# Side-chain changes in a minibinder against an ATPase

The site on this ATPase posed a problem of mixed chemistry. It consisted mostly of β-strands, with threonine, serine and glutamine lying among aliphatic side chains and acidic loop residues close by. A helical binder of 67 residues had to cover nonpolar surface while leaving polar groups access to water or a hydrogen-bond partner.

Target sequence, possibly a single domain: MDKYQQSQKNKLFSPNRHDPTLSPRSAGTAVCPRCSALYQAGSWAWQTPQASLPADVTEVVCPACRRIEDKVPAGTLTLSGEFLKAHHDEILNLIHNTETLEKAEHAMERLLEVTTLDEVVQVTTTGIHLANRIGHALDSAYKGQTQYHYDDDQTHVSIHWQRD

Starting binder: GGEDERYLREFEEFLEKNKGEDIISLFNLFFAFIYRLKRMGASEKVLREIARRFMKFIKAKRAAENQ

All structures and outcomes here were computed predictions, not laboratory measurements. In the starting model, the binder's second and third helices faced the target. Each variant was compared with the baseline, meaning the best design up to that point.

## Phe27 to His

Binder Phe27, on helix 2, rested against target Thr78, Ser80 and His160. With histidine in its place, binding was predicted to be severely compromised, and the change was dropped. His27 still reached Thr78 and His160 but lost Ser80, suggesting that a smaller, more polar ring covered this patch poorly.

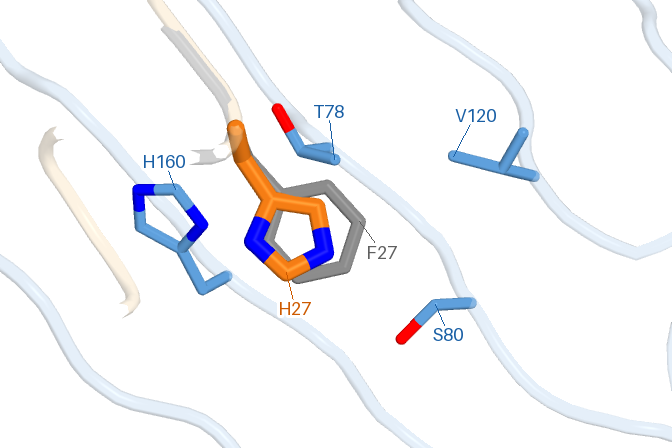
Phe27 (gray) to His (orange), with target Thr78, Ser80, Val120 and His160 in blue. The close-ups each come from a single predicted structure, whose polar contacts are dashed; some don't hold up in repeat predictions, and the text doesn't count them.

## Glu10 to Met

Binder Glu10, on helix 1, had no steady contact with the target. Versus the baseline, the methionine variant was predicted to bind about equally well and was not kept. Met10 found no lasting partner either. Elsewhere, binder Arg62 gained a hydrogen bond to target Ser80, without evident benefit.

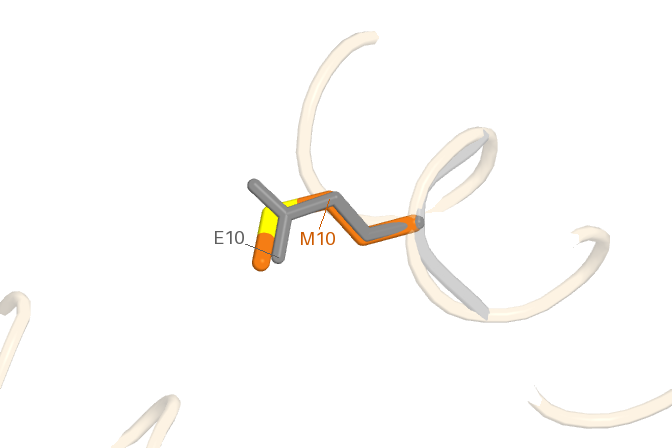
Glu10 to Met, with the old binder laid onto the new pose and no target residue near enough to draw.

## Phe31 to Ile

Binder Phe31, on helix 2, lay among target Thr78, Thr115, Val120, Val121 and Gln122. With isoleucine swapped in, the design ended up a weaker predicted binder, so phenylalanine stayed. Ile31 touched only target Thr76 and Gln122, and binder Tyr35 lost its hydrogen bonds to target Thr115 and Gln122. New contacts, including a salt bridge from binder Lys38 to target Glu113, apparently could not replace the ring's broad coverage.

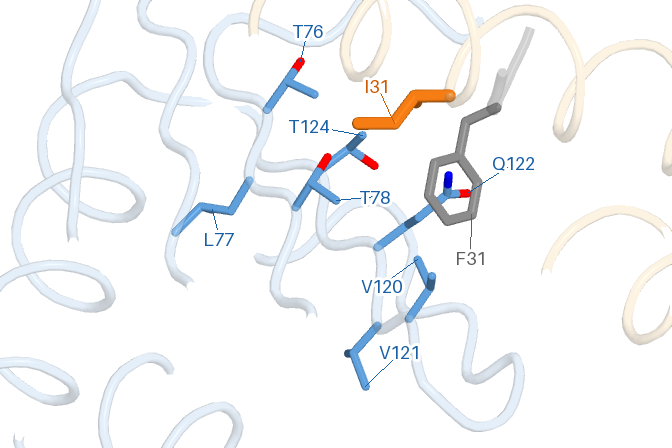
Phe31 to Ile, with target residues including Thr76, Thr78, Val120 and Gln122.

## Phe31 to Arg

The same binder ring, spanning the target's threonines and valines, was changed to arginine. This gave a predicted affinity that was greatly reduced, and the variant was discarded. No reliable bound arrangement emerged. Burying a charge against these uncharged residues was probably too costly.

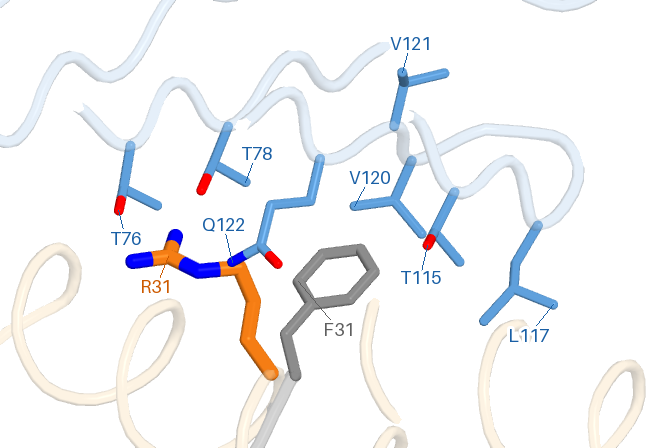
Phe31 to Arg, laid onto the earlier pose, with target residues including Thr78, Thr115, Val120 and Gln122.

## Ile34 to Val

Binder Ile34, on helix 2, leaned on target Leu117. Shortening it to valine pushed predicted binding essentially nowhere, and the baseline stood. Val34 still met Leu117, so the extra carbon seemed dispensable as long as the side chain remained nonpolar.

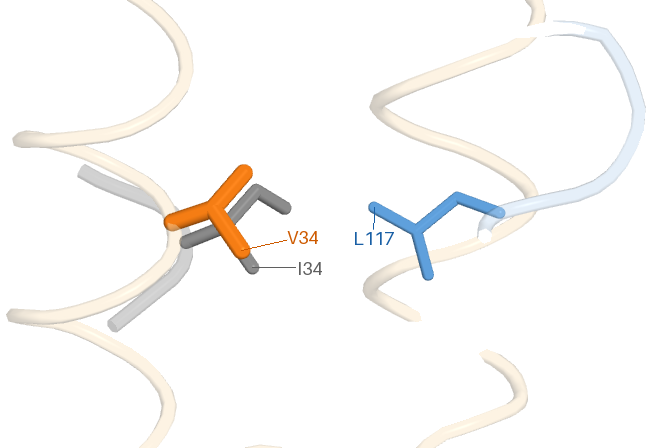
Ile34 to Val, beside target Leu117.

## Phe30 to Asp

Binder Phe30, on helix 2, only grazed target Leu117 and Val120. Introducing aspartate brought a steep decline in predicted binding, and the change was rejected. The variant could not be placed on the target with confidence. Such light contacts hardly explained the loss, but the ring may have supported the binder's own helical packing.

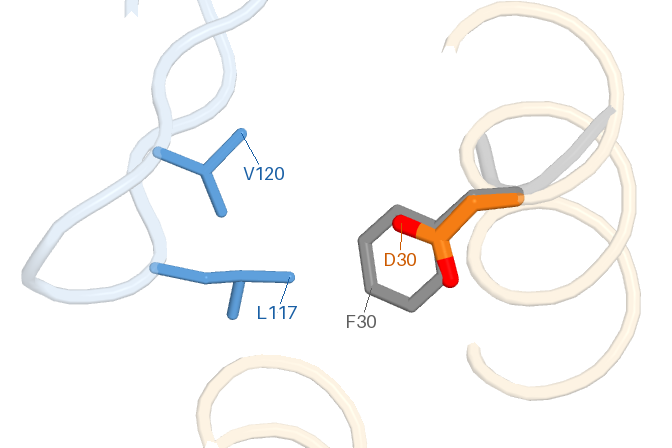
Phe30 to Asp, laid onto the earlier pose, with target Leu117 and Val120.

## Ala51 to Met

Binder Ala51, on helix 3, sat against target Leu117. With methionine there, binding was expected to be badly impaired, so alanine was retained. Modelling yielded no dependable complex. Alanine allows a very close approach, and the longer side chain probably had no room despite being hydrophobic.

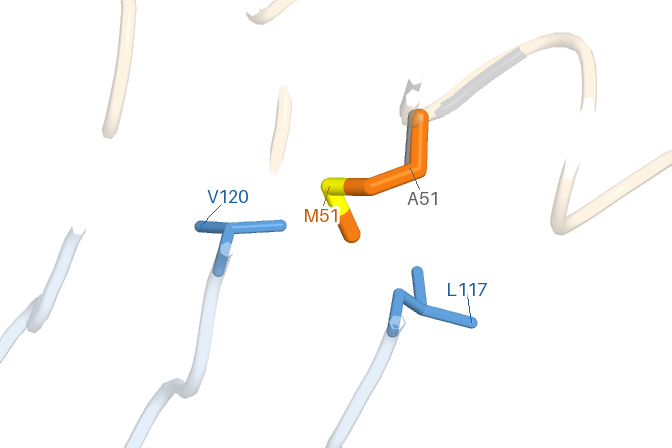
Ala51 to Met, laid onto the earlier pose, with target Leu117 and Val120.

## Phe33 to Leu

Binder Phe33, on helix 2, made no persistent target contact. Compared with the baseline, the leucine variant was predicted to bind better, and it became the new baseline. Leu33 made no steady contact either, so the interface did not explain the gain. A better fit between the binder's helices was one possibility.

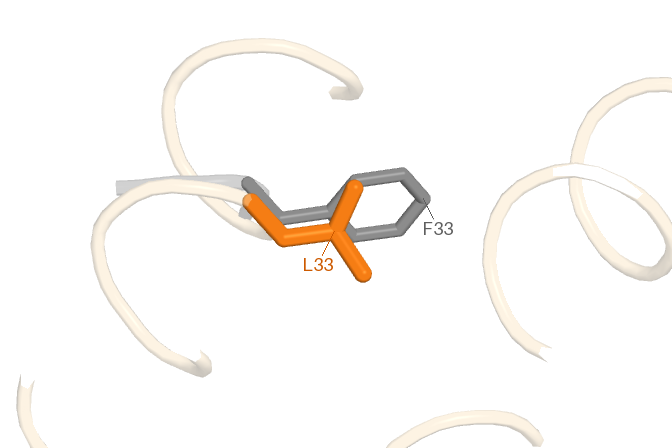
Phe33 to Leu, with no target residue near enough to draw.

## Arg62 to Glu

Binder Arg62, on helix 3, lay against target Gln162 and hydrogen-bonded to it. Swapping in glutamate made a stronger predicted binder, and the change was carried forward with Leu33. Glu62 kept a hydrogen bond to Gln162 without the packing, while binder Tyr35 stopped packing against target Gln122. The contacts offered no clear cause. A glutamine amide can partner either residue, and the shorter glutamate may have cost less to hold in place.

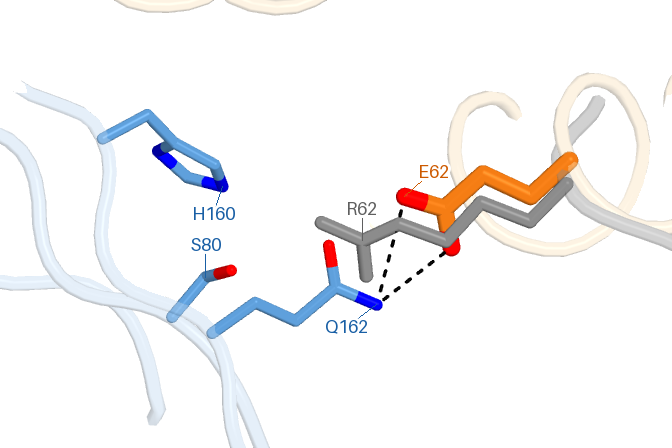
Arg62 to Glu, with target Ser80, His160 and Gln162.

## Phe31 to Asn

Binder Phe31 still covered target Thr78, Thr115 and Val120 through Gln122. Introduced here, asparagine gave a far lower predicted affinity and was not kept. The binder had no convincing position on the target. A small polar amide presumably supplied too little surface and was costly to remove from water.

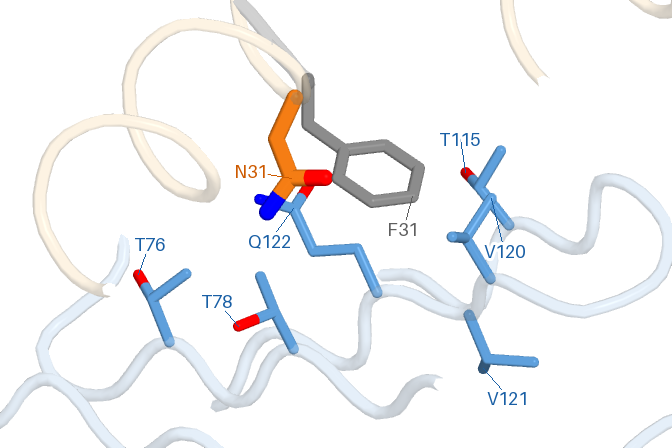
Phe31 to Asn, laid onto the earlier pose, with target residues including Thr78, Thr115, Val120 and Gln122.

## Ile34 to Thr

Binder Ile34, in contact with target Leu117, was changed to threonine. This pushed predicted binding sharply downward, and isoleucine stayed. Thr34 still touched Leu117, but binder Tyr35 lost its hydrogen bonds to target Thr115 and Gln122, and binder Arg48 no longer packed against target Asp118. Since the similarly shaped valine had been tolerated, the hydroxyl was the likely cause, perhaps unsettling the neighboring contacts.

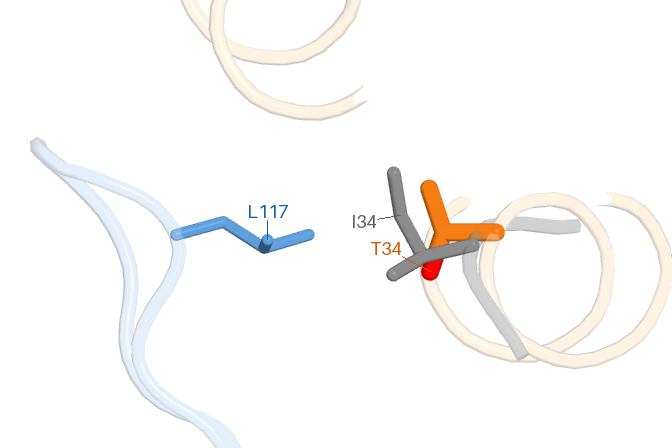
Ile34 to Thr, beside target Leu117.

## Phe31 to Gln

Glutamine replaced binder Phe31 over the patch around target Thr78 and Val120. The result was a large decline in predicted binding, and the variant was set aside. The binder adopted a different pose, with Gln31 merely brushing target Gly42 and Ser43. A longer amide seemed no more able than asparagine to stand in for the ring.

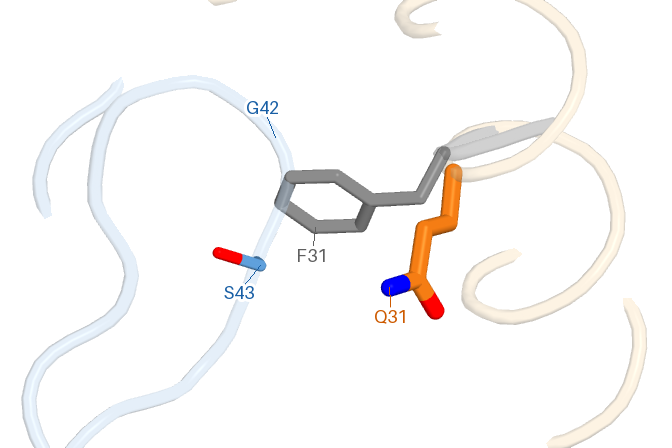
Phe31 to Gln, with the old binder laid onto the new pose, beside target Gly42 and Ser43.

## Tyr35 to His

Binder Tyr35, on helix 2, contacted target Glu113 and Thr115 and hydrogen-bonded to Thr115 and Gln122. With histidine substituted, binding was predicted to improve, and the change joined Leu33 and Glu62 in the baseline. His35 retained only the packing against Thr115 and the hydrogen bond to Gln122. The smaller ring may have made these contacts with less strain, though the contacts alone did not explain the gain.

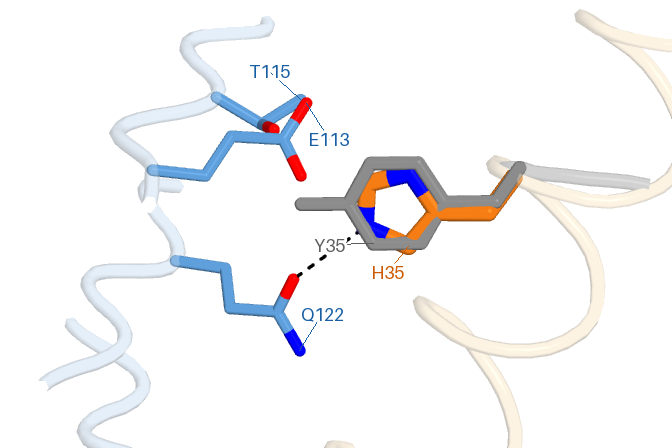
Tyr35 to His, with target Glu113, Thr115 and Gln122.

## Glu10 to Met, with Leu33, His35 and Glu62

Binder Glu10, still without a stable target partner, was again changed to methionine. Against the updated baseline, the variant was modelled as binding about equally well, so glutamate remained. Met10 again formed no steady contact, consistent with a position outside the interface.

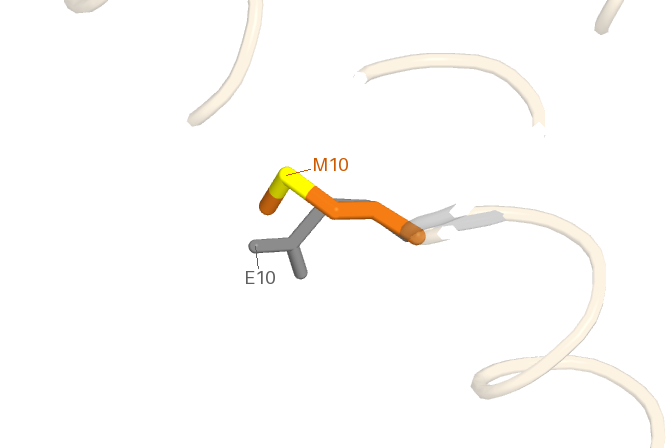
Glu10 to Met, with no target residue close enough to show.

## Phe30 to Ile

In this baseline, binder Phe30 lightly touched target Val120. With isoleucine swapped in, the design ended up a much weaker predicted binder and was dropped. No trustworthy pose was found. Isoleucine was nonpolar yet fared like aspartate, suggesting that the ring's size or shape mattered, possibly within the binder's core.

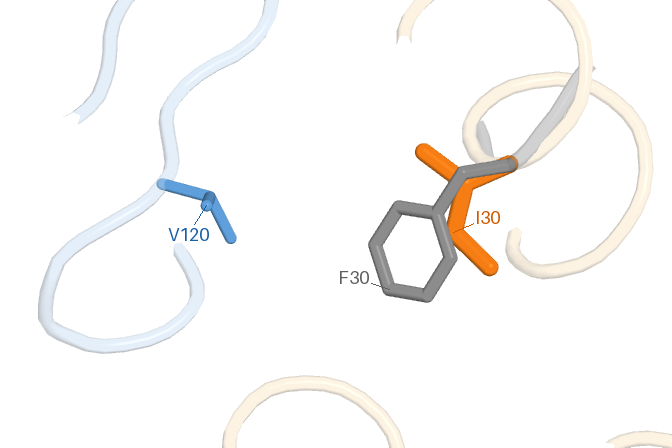
Phe30 to Ile, laid onto the earlier pose, with target Val120.

## Glu44 to Ser

Binder Glu44, on helix 3, skimmed target Thr116 and Leu117. Serine gave a predicted affinity that was roughly conserved, and the change was not adopted. Ser44 had no regular target contact, so the glutamate's glancing approach had probably contributed little.

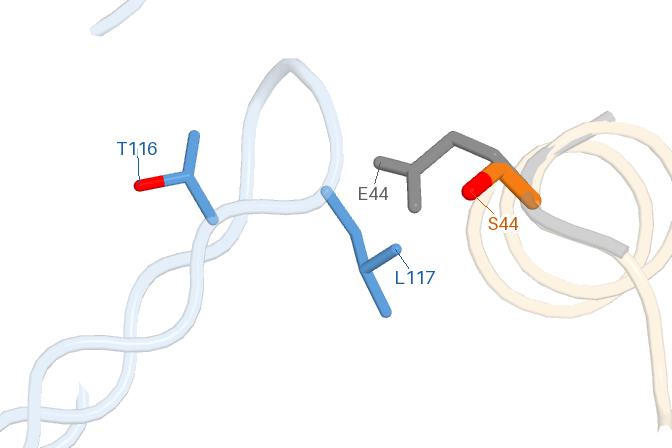
Glu44 to Ser, with target Thr116 and Leu117.

## His35 to Lys

Binder His35 rested on target Thr115 and hydrogen-bonded to Gln122. Lysine pushed predicted binding downward, so histidine was kept. Lys35 preserved the hydrogen bond and added a salt bridge to target Glu113, but gave up the packing against Thr115. An ion pair on a flexible chain was apparently worth less here than a well-seated ring.

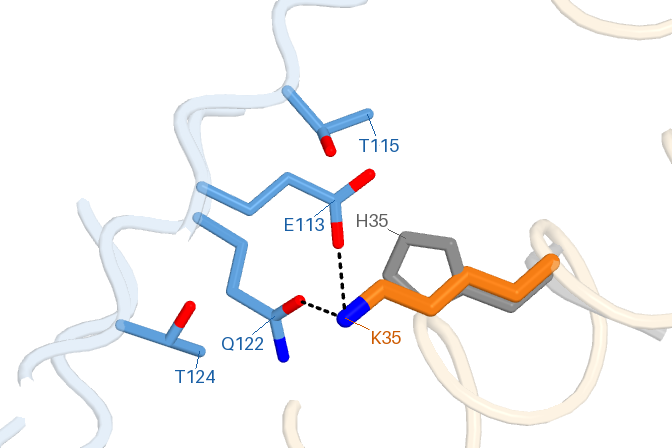
His35 to Lys, with target Glu113, Thr115, Gln122 and Thr124.

## The resulting design

The best design combined Phe33 to Leu, Tyr35 to His and Arg62 to Glu. It was predicted to bind far better than the starting binder, and its interface was modelled with confidence.

Final binder: GGEDERYLREFEEFLEKNKGEDIISLFNLFFALIHRLKRMGASEKVLREIARRFMKFIKAKEAAENQ

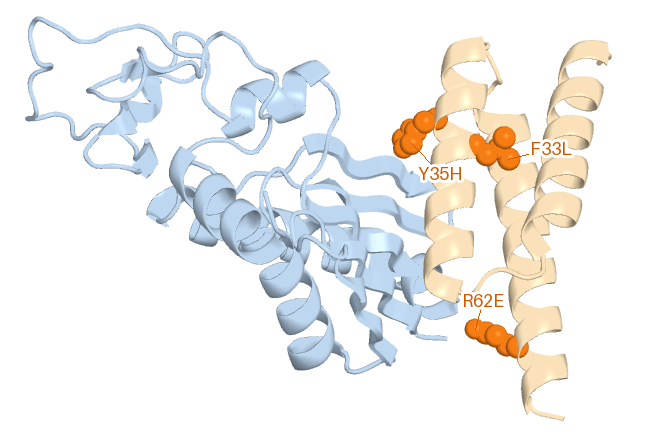
The final complex, with the target pale blue, the binder pale orange, and binder Leu33, His35 and Glu62 as orange spheres.

## What the predictions favored

On binder helix 2, the predictions favored rings lying against the target's strands: Phe27 over Thr78, Ser80 and His160, and Phe31 over Thr78, Thr115 and Val120 through Gln122. At binder position 35, histidine did best of the residues tried, combining packing against target Thr115 with a hydrogen bond to Gln122. Target Leu117 was best met by nonpolar isoleucine or valine at binder position 34 and a small alanine at 51. Phenylalanine at binder position 30 and leucine at 33 were also preferred, perhaps through the binder's fold.

Polar contacts completed the modelled interface. Glutamate was favored over arginine at binder position 62, opposite target Gln162. Binder Asn28 hydrogen-bonded to target Ser158, binder Arg48 paired with target Asp118, and binder Lys59 with target Glu82 and Glu119. These last three binder positions were never varied, nor were the packing residues Ile23, Ile24, Leu47 and Met55, so their importance remained untested.

The predictions argued against replacing the binder's phenylalanines at 27, 30 and 31, adding polarity at 34 or bulk at 51, and trading the ring at 35 for a salt bridge.